A single tyrosine, set in a helix, is the only aromatic residue at this site on large ribosomal subunit protein uL15. Nearby lie a lysine-bearing loop and strands rich in aliphatic side chains. What should a nanobody offer such a surface? Every structure and outcome here is computed, with the modelled interface as the basis for judgement, and none is measured.

The target: MRNFHVRKSHYWCPTINVEKIWSLIPEHVQRQYSTTKSKAPVIDVVQSGYHKVLGKGKLPKQPVIVKAKFFSKRAEEKIKKVGGACLLVA

The starting nanobody: QVQLQESGGGLVQAGGSLRLSCAASGSSIRNDIVGWYRQAPGKQREFVAISDEKYASYAGSVKGRFTISRDNAKNTVYLQMNSLEPEDTAVYYCNVLKNYVMYWGQGTQVTVSA

In silico complex, binder last:
């Protein structure tokens, strides 16, 4: 399912910015969601090895539900602005 | 493949409480992400609460006052709203995310008077 791997230098940084969360799912799946606002993927960054979601960059104007152990205020605002939601998981 | 019907809205005085219900039919909501959103007149729909089977998260403006819950045996999602304020006045929508599709109810009106 997942084709991405973390480079060795990324082992030491469990954070991901909002601009990259869509890269955690395959591109053809991403296109399915870009054509309708009634669909939203669930992106669990913890399953991909990240703990925190930070706010650098832009999100597509497409709802997304993100699960993480931490959301910065800026990340949370950006996710909510596109119609998504942040679910804190311990 | 799931149909959602909200109930429990109405007129309430500030400081009061309401419990919203969202009955799901057509498919089980077990293992689904469920949530509540609201839309006040002239404003964009805004997030209120979301939950999976283990965790729940809330908008800052309702944290400590609202509680999302579910009863899988009744296939129903709830929103307990306490210490209501006039700013909570909105149409409240139930949401279920199943198989990457967002299903919405028709909404229930909540009006909080001074």
């Amino acid at each position: 399912m997942r084709n991405f791997h973390v480079r060795k230098s990324h082992y030491w940084c469990p954070t991901i910015n909002v601009e990259k969360i869509w890269s955690l799912i395959p591109e053809h799946v991403q296109r399915q969601y870009s054509t309708t606002k009634s669909k939203a993927p669930v992106i669990d960054v913890v399953q991909s090895g990240y703990h925190k979601v930070l706010g650098k960059g832009k999100l597509p104007k497409q709802p997304v539900i993100v699960k993480a152990k931490f959301f910065s205020k800026r990340a949370e605002e950006k996710i909510k602005k596109v119609g998504g939601a942040c679910l804190l998981v311990a | 493949q799931v149909q959602l019907q909200e109930s429990g809205g109405g007129l309430v005085q500030a400081g009061g409480s309401l419990r919203l219900s969202c009955a799901a039919s057509g498919s089980s909501i077990r293992n689904d992400i469920v949530g509540w959103y609201r839309q006040a007149p002239g404003k964009q729909r805004e997030f209120v609460a979301i939950s999976d089977e283990k965790y729940a998260s809330y908008a800052g403006s309702v944290k400590g006052r609202f509680t999302i819950s579910r009863d899988n045996a009744k296939n129903t999602v709830y929103l307990q709203m306490n210490s209501l304020e006039p700013e909570d006045t909105a149409v409240y929508y139930c949401n279920v995310l199943k198989n990457y599709v967002m299903y919405w109810g028709q909404g229930t009106q909540v009006t909080v008077s001074a």

Numbering runs sequentially along each chain, with no antibody scheme. Mutations always belong to the binder, and each step is compared with the working design, the best so far.

At the start, the binder's CDR3 runs beside the target's Ser38 to Pro41 and reaches its Tyr33. Ile33 in CDR1 meets the target's Val42. CDR2 covers the target's Ile65, Ala85 and Leu87 to Ala90, and its Asp52 forms a salt bridge with the target's Lys67.

## Step 1: Y55R and Y100F

Is complex formation favoured or disfavoured by Y55R with Y100F?

Result: strongly disfavoured, in the prediction. The binder's Tyr55 lies across the target's Leu87 to Ala90, and its Tyr100 against the target's Tyr33 and Pro41. The variant cannot be placed reliably. A charged arginine may suit that nonpolar stretch poorly, but the two mutations cannot be separated.

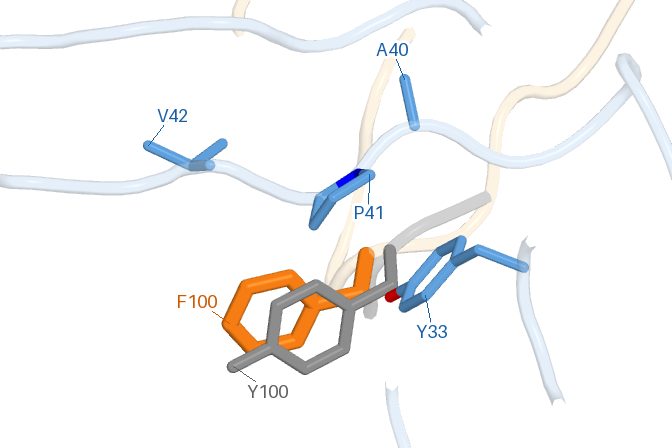
Y100F near the target's Tyr33, Ala40, Pro41 and Val42, with the old side chain gray, the new one orange and the target blue. Throughout, dashed lines are the polar contacts of just the one model drawn; the text follows the consensus of the predictions, so the two can differ.

## Step 2: S57G and Y100L

For binding, is S57G with Y100L an improvement or a regression?

Result: a large predicted regression. The binder's Ser57 touches the target's Leu87 and hydrogen-bonds to the backbone of its Leu88. Glycine removes that side chain while leucine replaces the ring at 100. With no dependable model of the complex, neither can be singled out.

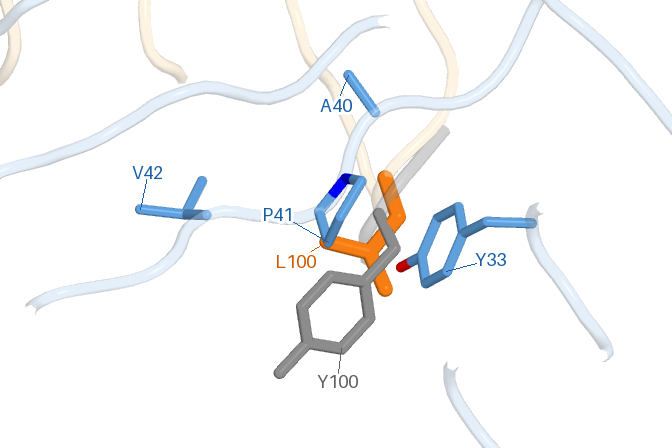
Y100L beside the target's Tyr33, Ala40, Pro41 and Val42.

## Step 3: Y100N

If we make Y100N, do we lose affinity?

Result: no, predicted affinity rises sharply. Asparagine gives up the target's Pro41 but stays against its Tyr33, and now hydrogen-bonds to that tyrosine. The main-chain hydrogen bond to the target's Ala40 survives. A short amide, able to donate and accept hydrogen bonds, seems to suit this spot better than a ring. Y100N enters the working design.

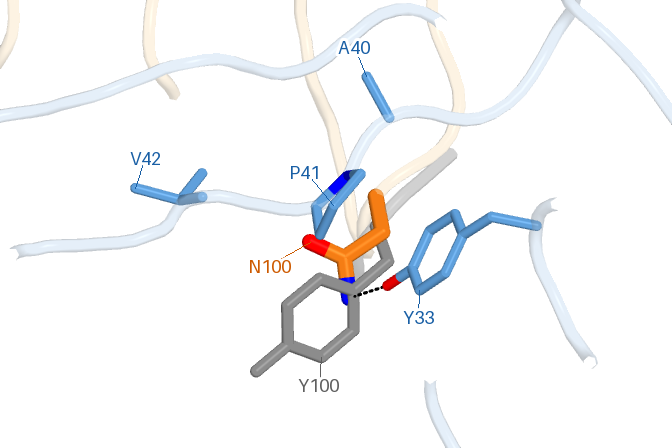
Y100N with the target's Tyr33, Ala40, Pro41 and Val42.

## Step 4: I33V and I50N

How do I33V and I50N alter the interaction?

Result: the modelled interaction is greatly diminished. The binder's Ile33 rests on the target's Val42, and its Ile50 on the target's Ile65 and Leu87. Shortening one and making the other polar leaves no convincing binding arrangement. Either change could weaken this hydrophobic patch.

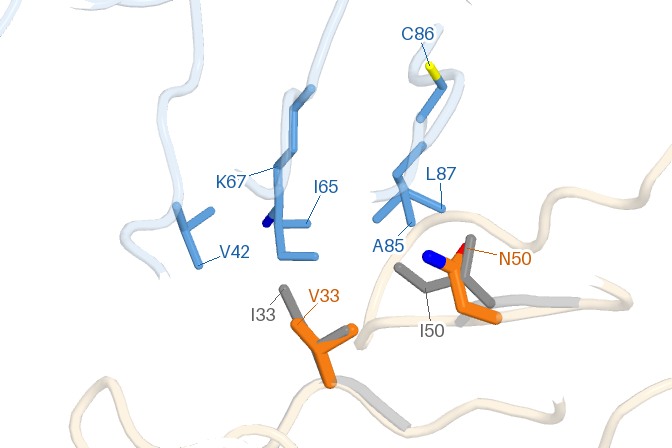
I33V and I50N laid onto the earlier pose, near the target's Val42, Ile65 and Leu87.

## Step 5: N100F

Would N100F be expected to raise or lower binding?

Result: lower it, most likely. Phenylalanine contacts the target's Tyr33 and Val42 and keeps the main-chain bond to its Ala40, while the binder's Ile50 picks up the target's Ala85. But the hydrogen bond to Tyr33 goes, and added nonpolar contact apparently cannot replace it.

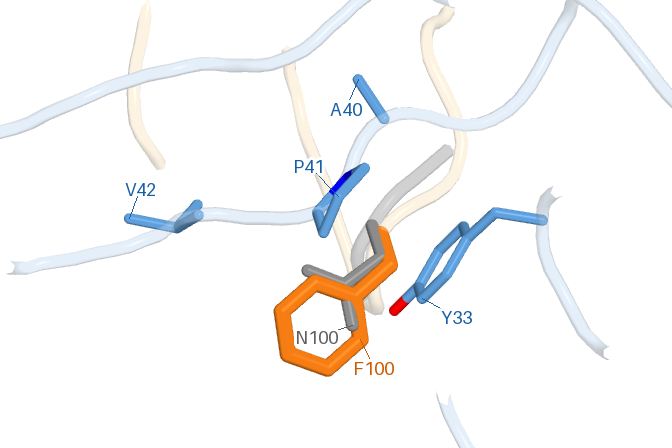
N100F among the target's Tyr33, Ala40, Pro41 and Val42.

## Step 6: S51Y and S57V

Do S51Y and S57V favour or disfavour the complex?

Result: they are predicted to disfavour it heavily. The binder's Ser51 only grazes the target's Leu87, while its Ser57 bonds to the backbone of the target's Leu88. Both replacements are bulkier, so crowding is plausible, but no trustworthy structure emerges to show it.

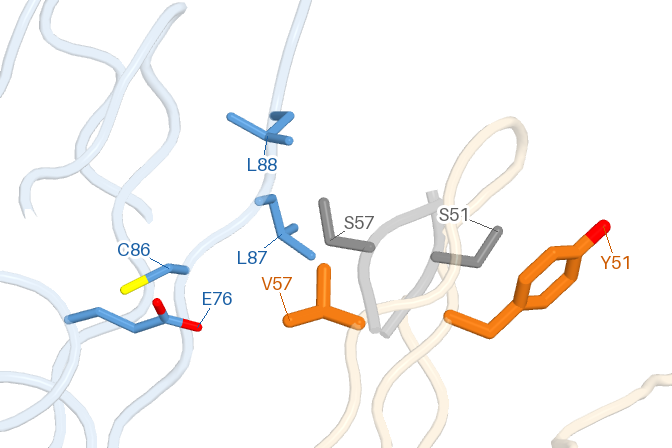
S51Y and S57V near the target's Glu76, Cys86, Leu87 and Leu88.

## Step 7: N100L

Is N100L an improvement or a regression?

Result: a regression in predicted binding. Leucine is close to asparagine in size, and keeps the contact with the target's Tyr33 and the main-chain bond to its Ala40. It cannot hydrogen-bond through its side chain, which suggests that polarity matters here as well as size. Extra contacts from the binder's Ile50 and Tyr55 do not compensate.

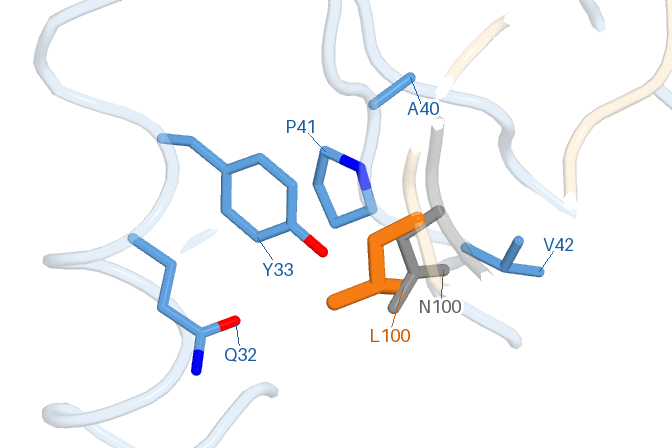
N100L beside the target's Gln32, Tyr33, Ala40, Pro41 and Val42.

## Step 8: L97Y

Does L97Y cost us affinity?

Result: yes, computed affinity falls. In the working design, Leu97 only brushes the target's Ala40, Val42 and Ile65. Tyrosine sits more firmly against Ala40 and Ile65, so the contacts do not explain the loss.

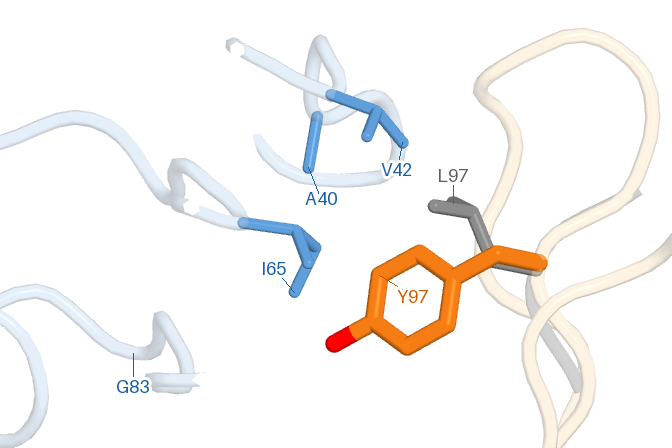
L97Y with the target's Ala40, Val42, Ile65 and Gly83.

## Step 9: Y55W

What does Y55W do to the interaction?

Result: it is much diminished in the model. Tryptophan meets the target's Val89 and Ala90, just as tyrosine does. The larger ring finds no new partner, and the contacts leave the size of the drop unexplained.

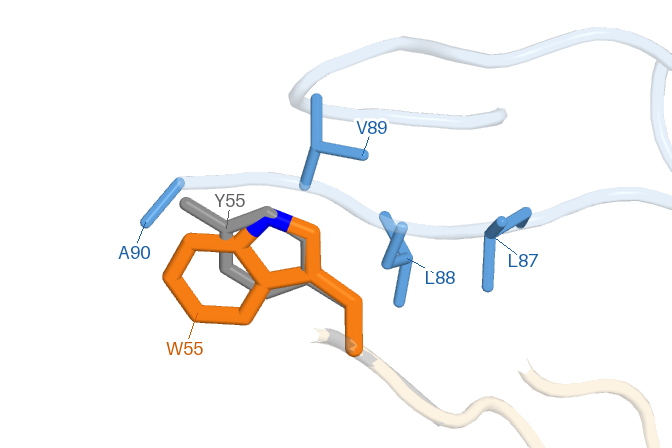
Y55W beside the target's Leu87, Leu88, Val89 and Ala90.

## Step 10: Y55N and N100Y

Should Y55N with N100Y raise or lower binding?

Result: lower it, and by a wide predicted margin. The binder's Asn55 keeps the target's Val89 but loses its Ala90. Tyrosine at 100 touches the target's Tyr33, Ala40 and Pro41 without hydrogen-bonding to Tyr33. Each mutation gives something up, and their shares are unknown.

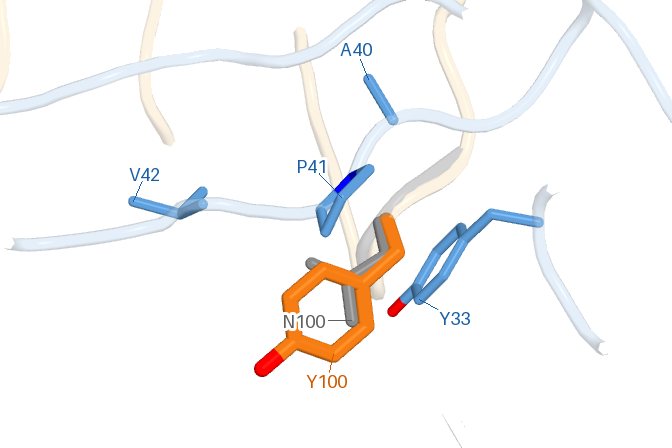
N100Y near the target's Tyr33, Ala40, Pro41 and Val42.

## Step 11: M102A

Is complex formation helped or hindered by M102A?

Result: severely hindered, by prediction. The binder's Met102 lies against the target's Ser38 and Ala40, with a main-chain hydrogen bond to Ser38. Alanine could still make that bond, yet the variant finds no reliable position. The long side chain probably helps seat CDR3 against the target's loop.

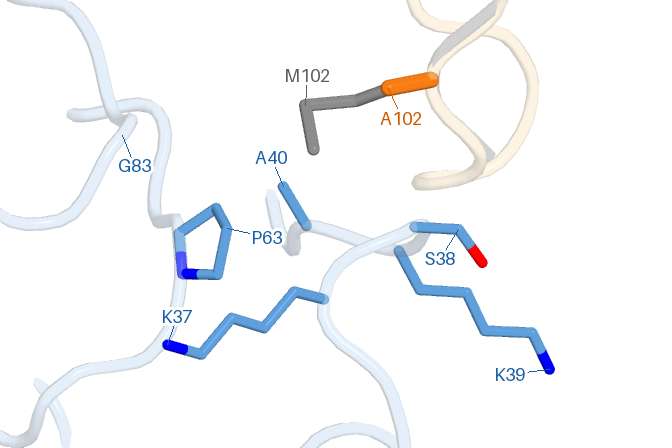
M102A laid onto the earlier pose, by the target's Lys37 to Ala40, Pro63 and Gly83.

## Step 12: I33Q

Is the I33Q variant an advance or a setback?

Result: a major setback for predicted binding. Isoleucine gives the target's Val42 a branched, nonpolar partner. With glutamine, the binder's placement becomes uncertain, perhaps because a flexible amide gains little against a valine.

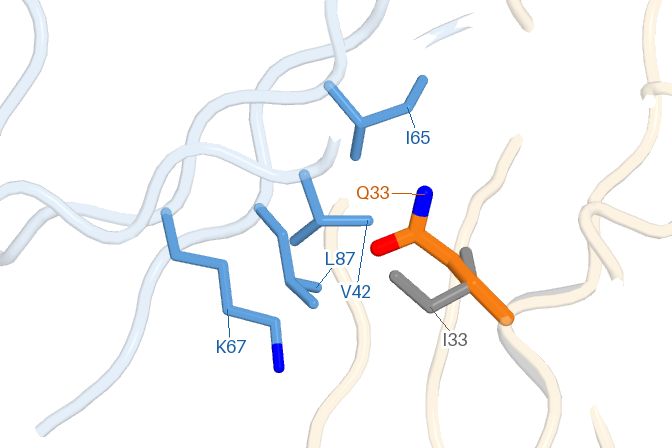
I33Q laid onto the earlier pose, near the target's Val42, Ile65, Lys67 and Leu87.

## Step 13: V101W

If we make V101W, does affinity suffer?

Result: no, we gain predicted affinity. Valine reaches only the target's Lys39, whereas tryptophan also covers its Thr36 and Ser38. A broad ring plausibly suits this loop, where lysine offers a long aliphatic stem. Elsewhere, the binder's Glu46 gains a salt bridge with the target's Lys80, its Phe47 meets Cys86, and its Ile50 meets Ala85. V101W joins Y100N in the working design.

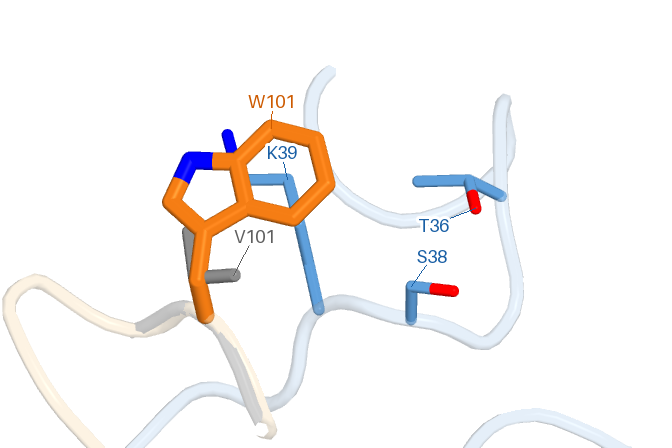
V101W alongside the target's Thr36, Ser38 and Lys39.

## Step 14: I33A

How does I33A change the interaction?

Result: the predicted interaction weakens greatly. Alanine makes no steady contact with the target's Val42, and the binder shifts. Its Glu46, Phe47 and Gly60 lose their links to the target's Lys80, Cys86 and Glu76, respectively. One modest hydrophobic contact appears to help position the whole interface.

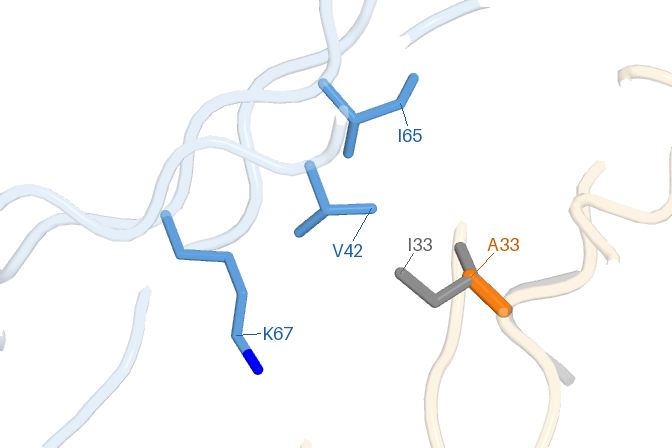
I33A near the target's Val42, Ile65 and Lys67.

## Step 15: L97V and N100V

Would we expect L97V with N100V to raise or lower binding?

Result: most likely lower it, and steeply. The binder's Val97 skims the same residues as leucine. Its Val100 keeps the main-chain bond to the target's Ala40 but loses Tyr33 and a second bond that asparagine now makes to the Ala40 backbone. The binder's Ile33, Glu46 and Phe47 also lose contacts, although Met102 gains one. We cannot divide the damage between the mutations.

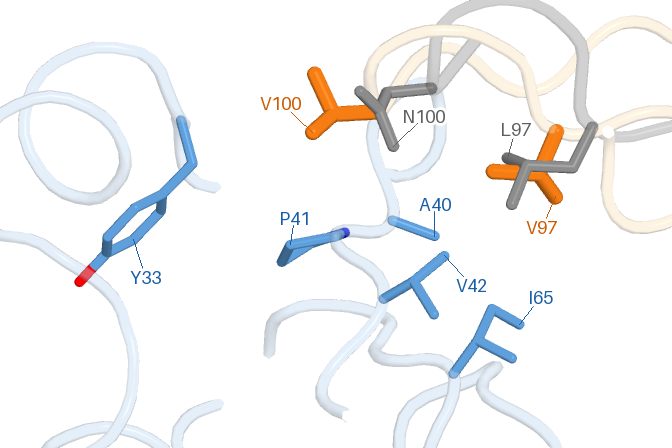
L97V and N100V with the target's Tyr33, Ala40, Pro41, Val42 and Ile65.

## Step 16: D32N and S57G

Is the complex favoured or disfavoured by D32N with S57G?

Result: favoured, according to the prediction. The binder's residue 32 has no steady target contact either way. Its Gly57 gives up serine's hydrogen bond to the target's Leu88 and only lightly touches Cys86 to Leu88. These contacts do not explain the gain. Removing a charge or a side chain might help, but neither is isolated. Both mutations enter the working design, so the failure in step 2 does not rule out glycine.

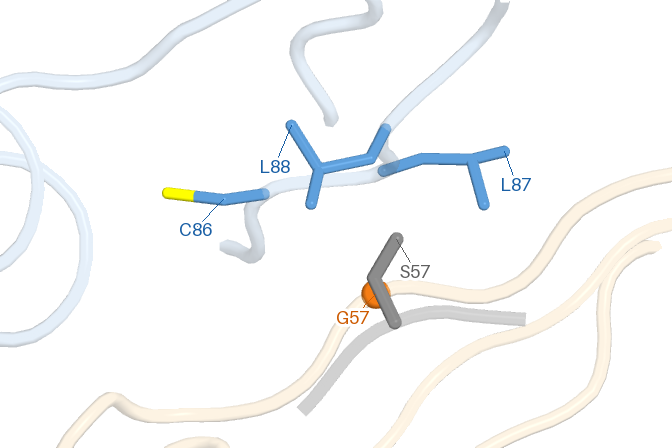
S57G beside the target's Cys86, Leu87 and Leu88.

## Step 17: I33W

Does I33W mark an improvement or a regression?

Result: a large regression in modelled binding. Tryptophan replaces the isoleucine against the target's Val42, and no credible docking remains. Taken with alanine and glutamine, this suggests that the position needs the right size as well as nonpolar character.

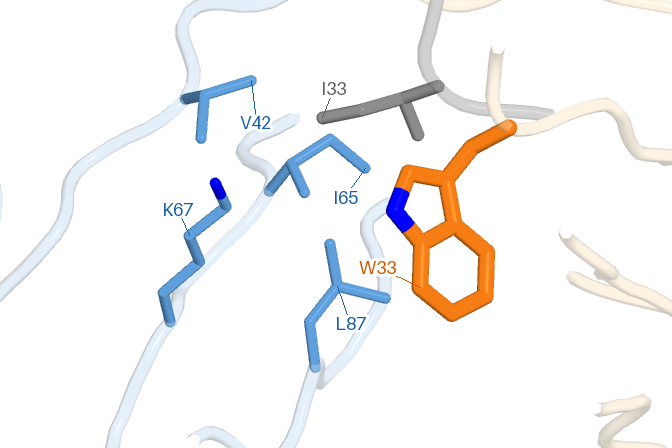
I33W near the target's Val42, Ile65, Lys67 and Leu87.

## Step 18: N100Y and W101V

Do we lose affinity with N100Y and W101V?

Result: yes, predicted affinity falls steeply. Both restore starting residues. The binder's Tyr100 adds the target's Pro41 and Val42 but loses asparagine's side-chain bonds to Tyr33 and the Ala40 backbone. Its Val101 keeps only the target's Lys39, leaving Thr36 and Ser38.

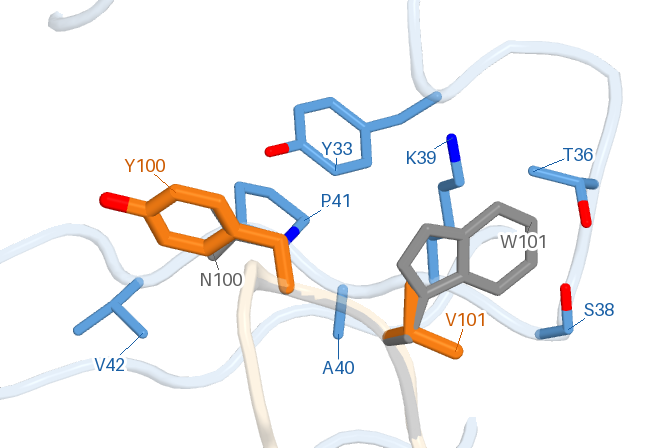
N100Y and W101V with the target's Tyr33, Thr36 and Ser38 to Val42.

## Step 19: N100Y

How does N100Y alone alter the interaction?

Result: it is diminished in the prediction. Tyrosine lies against the target's Tyr33 and Pro41 and keeps the main-chain bond to its Ala40, but again lacks asparagine's side-chain bonds. The drop is smaller than in step 18, which supports a separate contribution from the binder's Trp101.

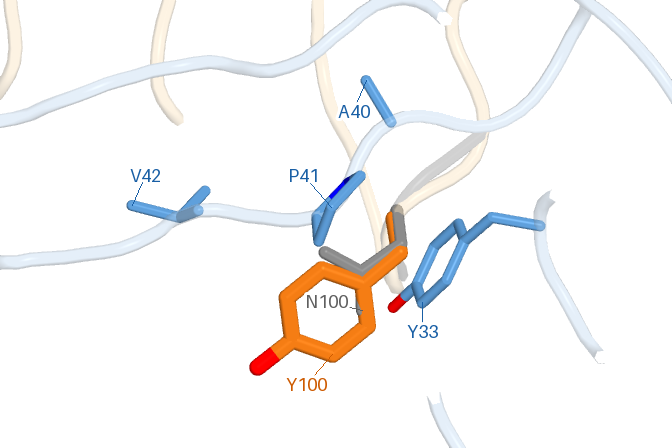
N100Y beside the target's Tyr33, Ala40, Pro41 and Val42.

## What does this target want?

The best design comes from step 16 and carries D32N, S57G, Y100N and V101W. It is predicted to bind far better than the start, with a confidently modelled interface.

Its sequence: QVQLQESGGGLVQAGGSLRLSCAASGSSIRNNIVGWYRQAPGKQREFVAISDEKYAGYAGSVKGRFTISRDNAKNTVYLQMNSLEPEDTAVYYCNVLKNNWMYWGQGTQVTVSA

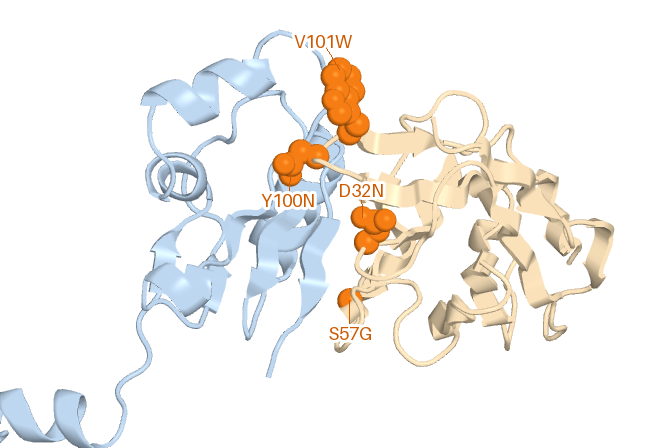
The whole final complex, target pale blue and binder pale orange, with side chains that differ from the start as orange spheres.

In CDR3, the predictions favour a small amide at 100, hydrogen-bonded to the target's Tyr33 and Ala40 backbone. They favour a broad ring at 101 over the target's Thr36, Ser38 and Lys39, and methionine at 102 against its Ser38, Ala40 and Pro63.

They also favour keeping the binder's Ile33 on the target's Val42, and its Tyr55 along the target's Leu88 to Ala90. The binder's Phe47 and Ile50 add hydrophobic contact, and its Glu46 and Asp52 pair with the target's Lys80 and Lys67, though none of these four is tested alone. Asn32 and Gly57 in the binder are supported only as a pair.

The predictions argue against aromatic or aliphatic residues at binder position 100, smaller, polar or bulky replacements at 33, alanine at 102, and larger side chains such as tryptophan at 55 or tyrosine at 97.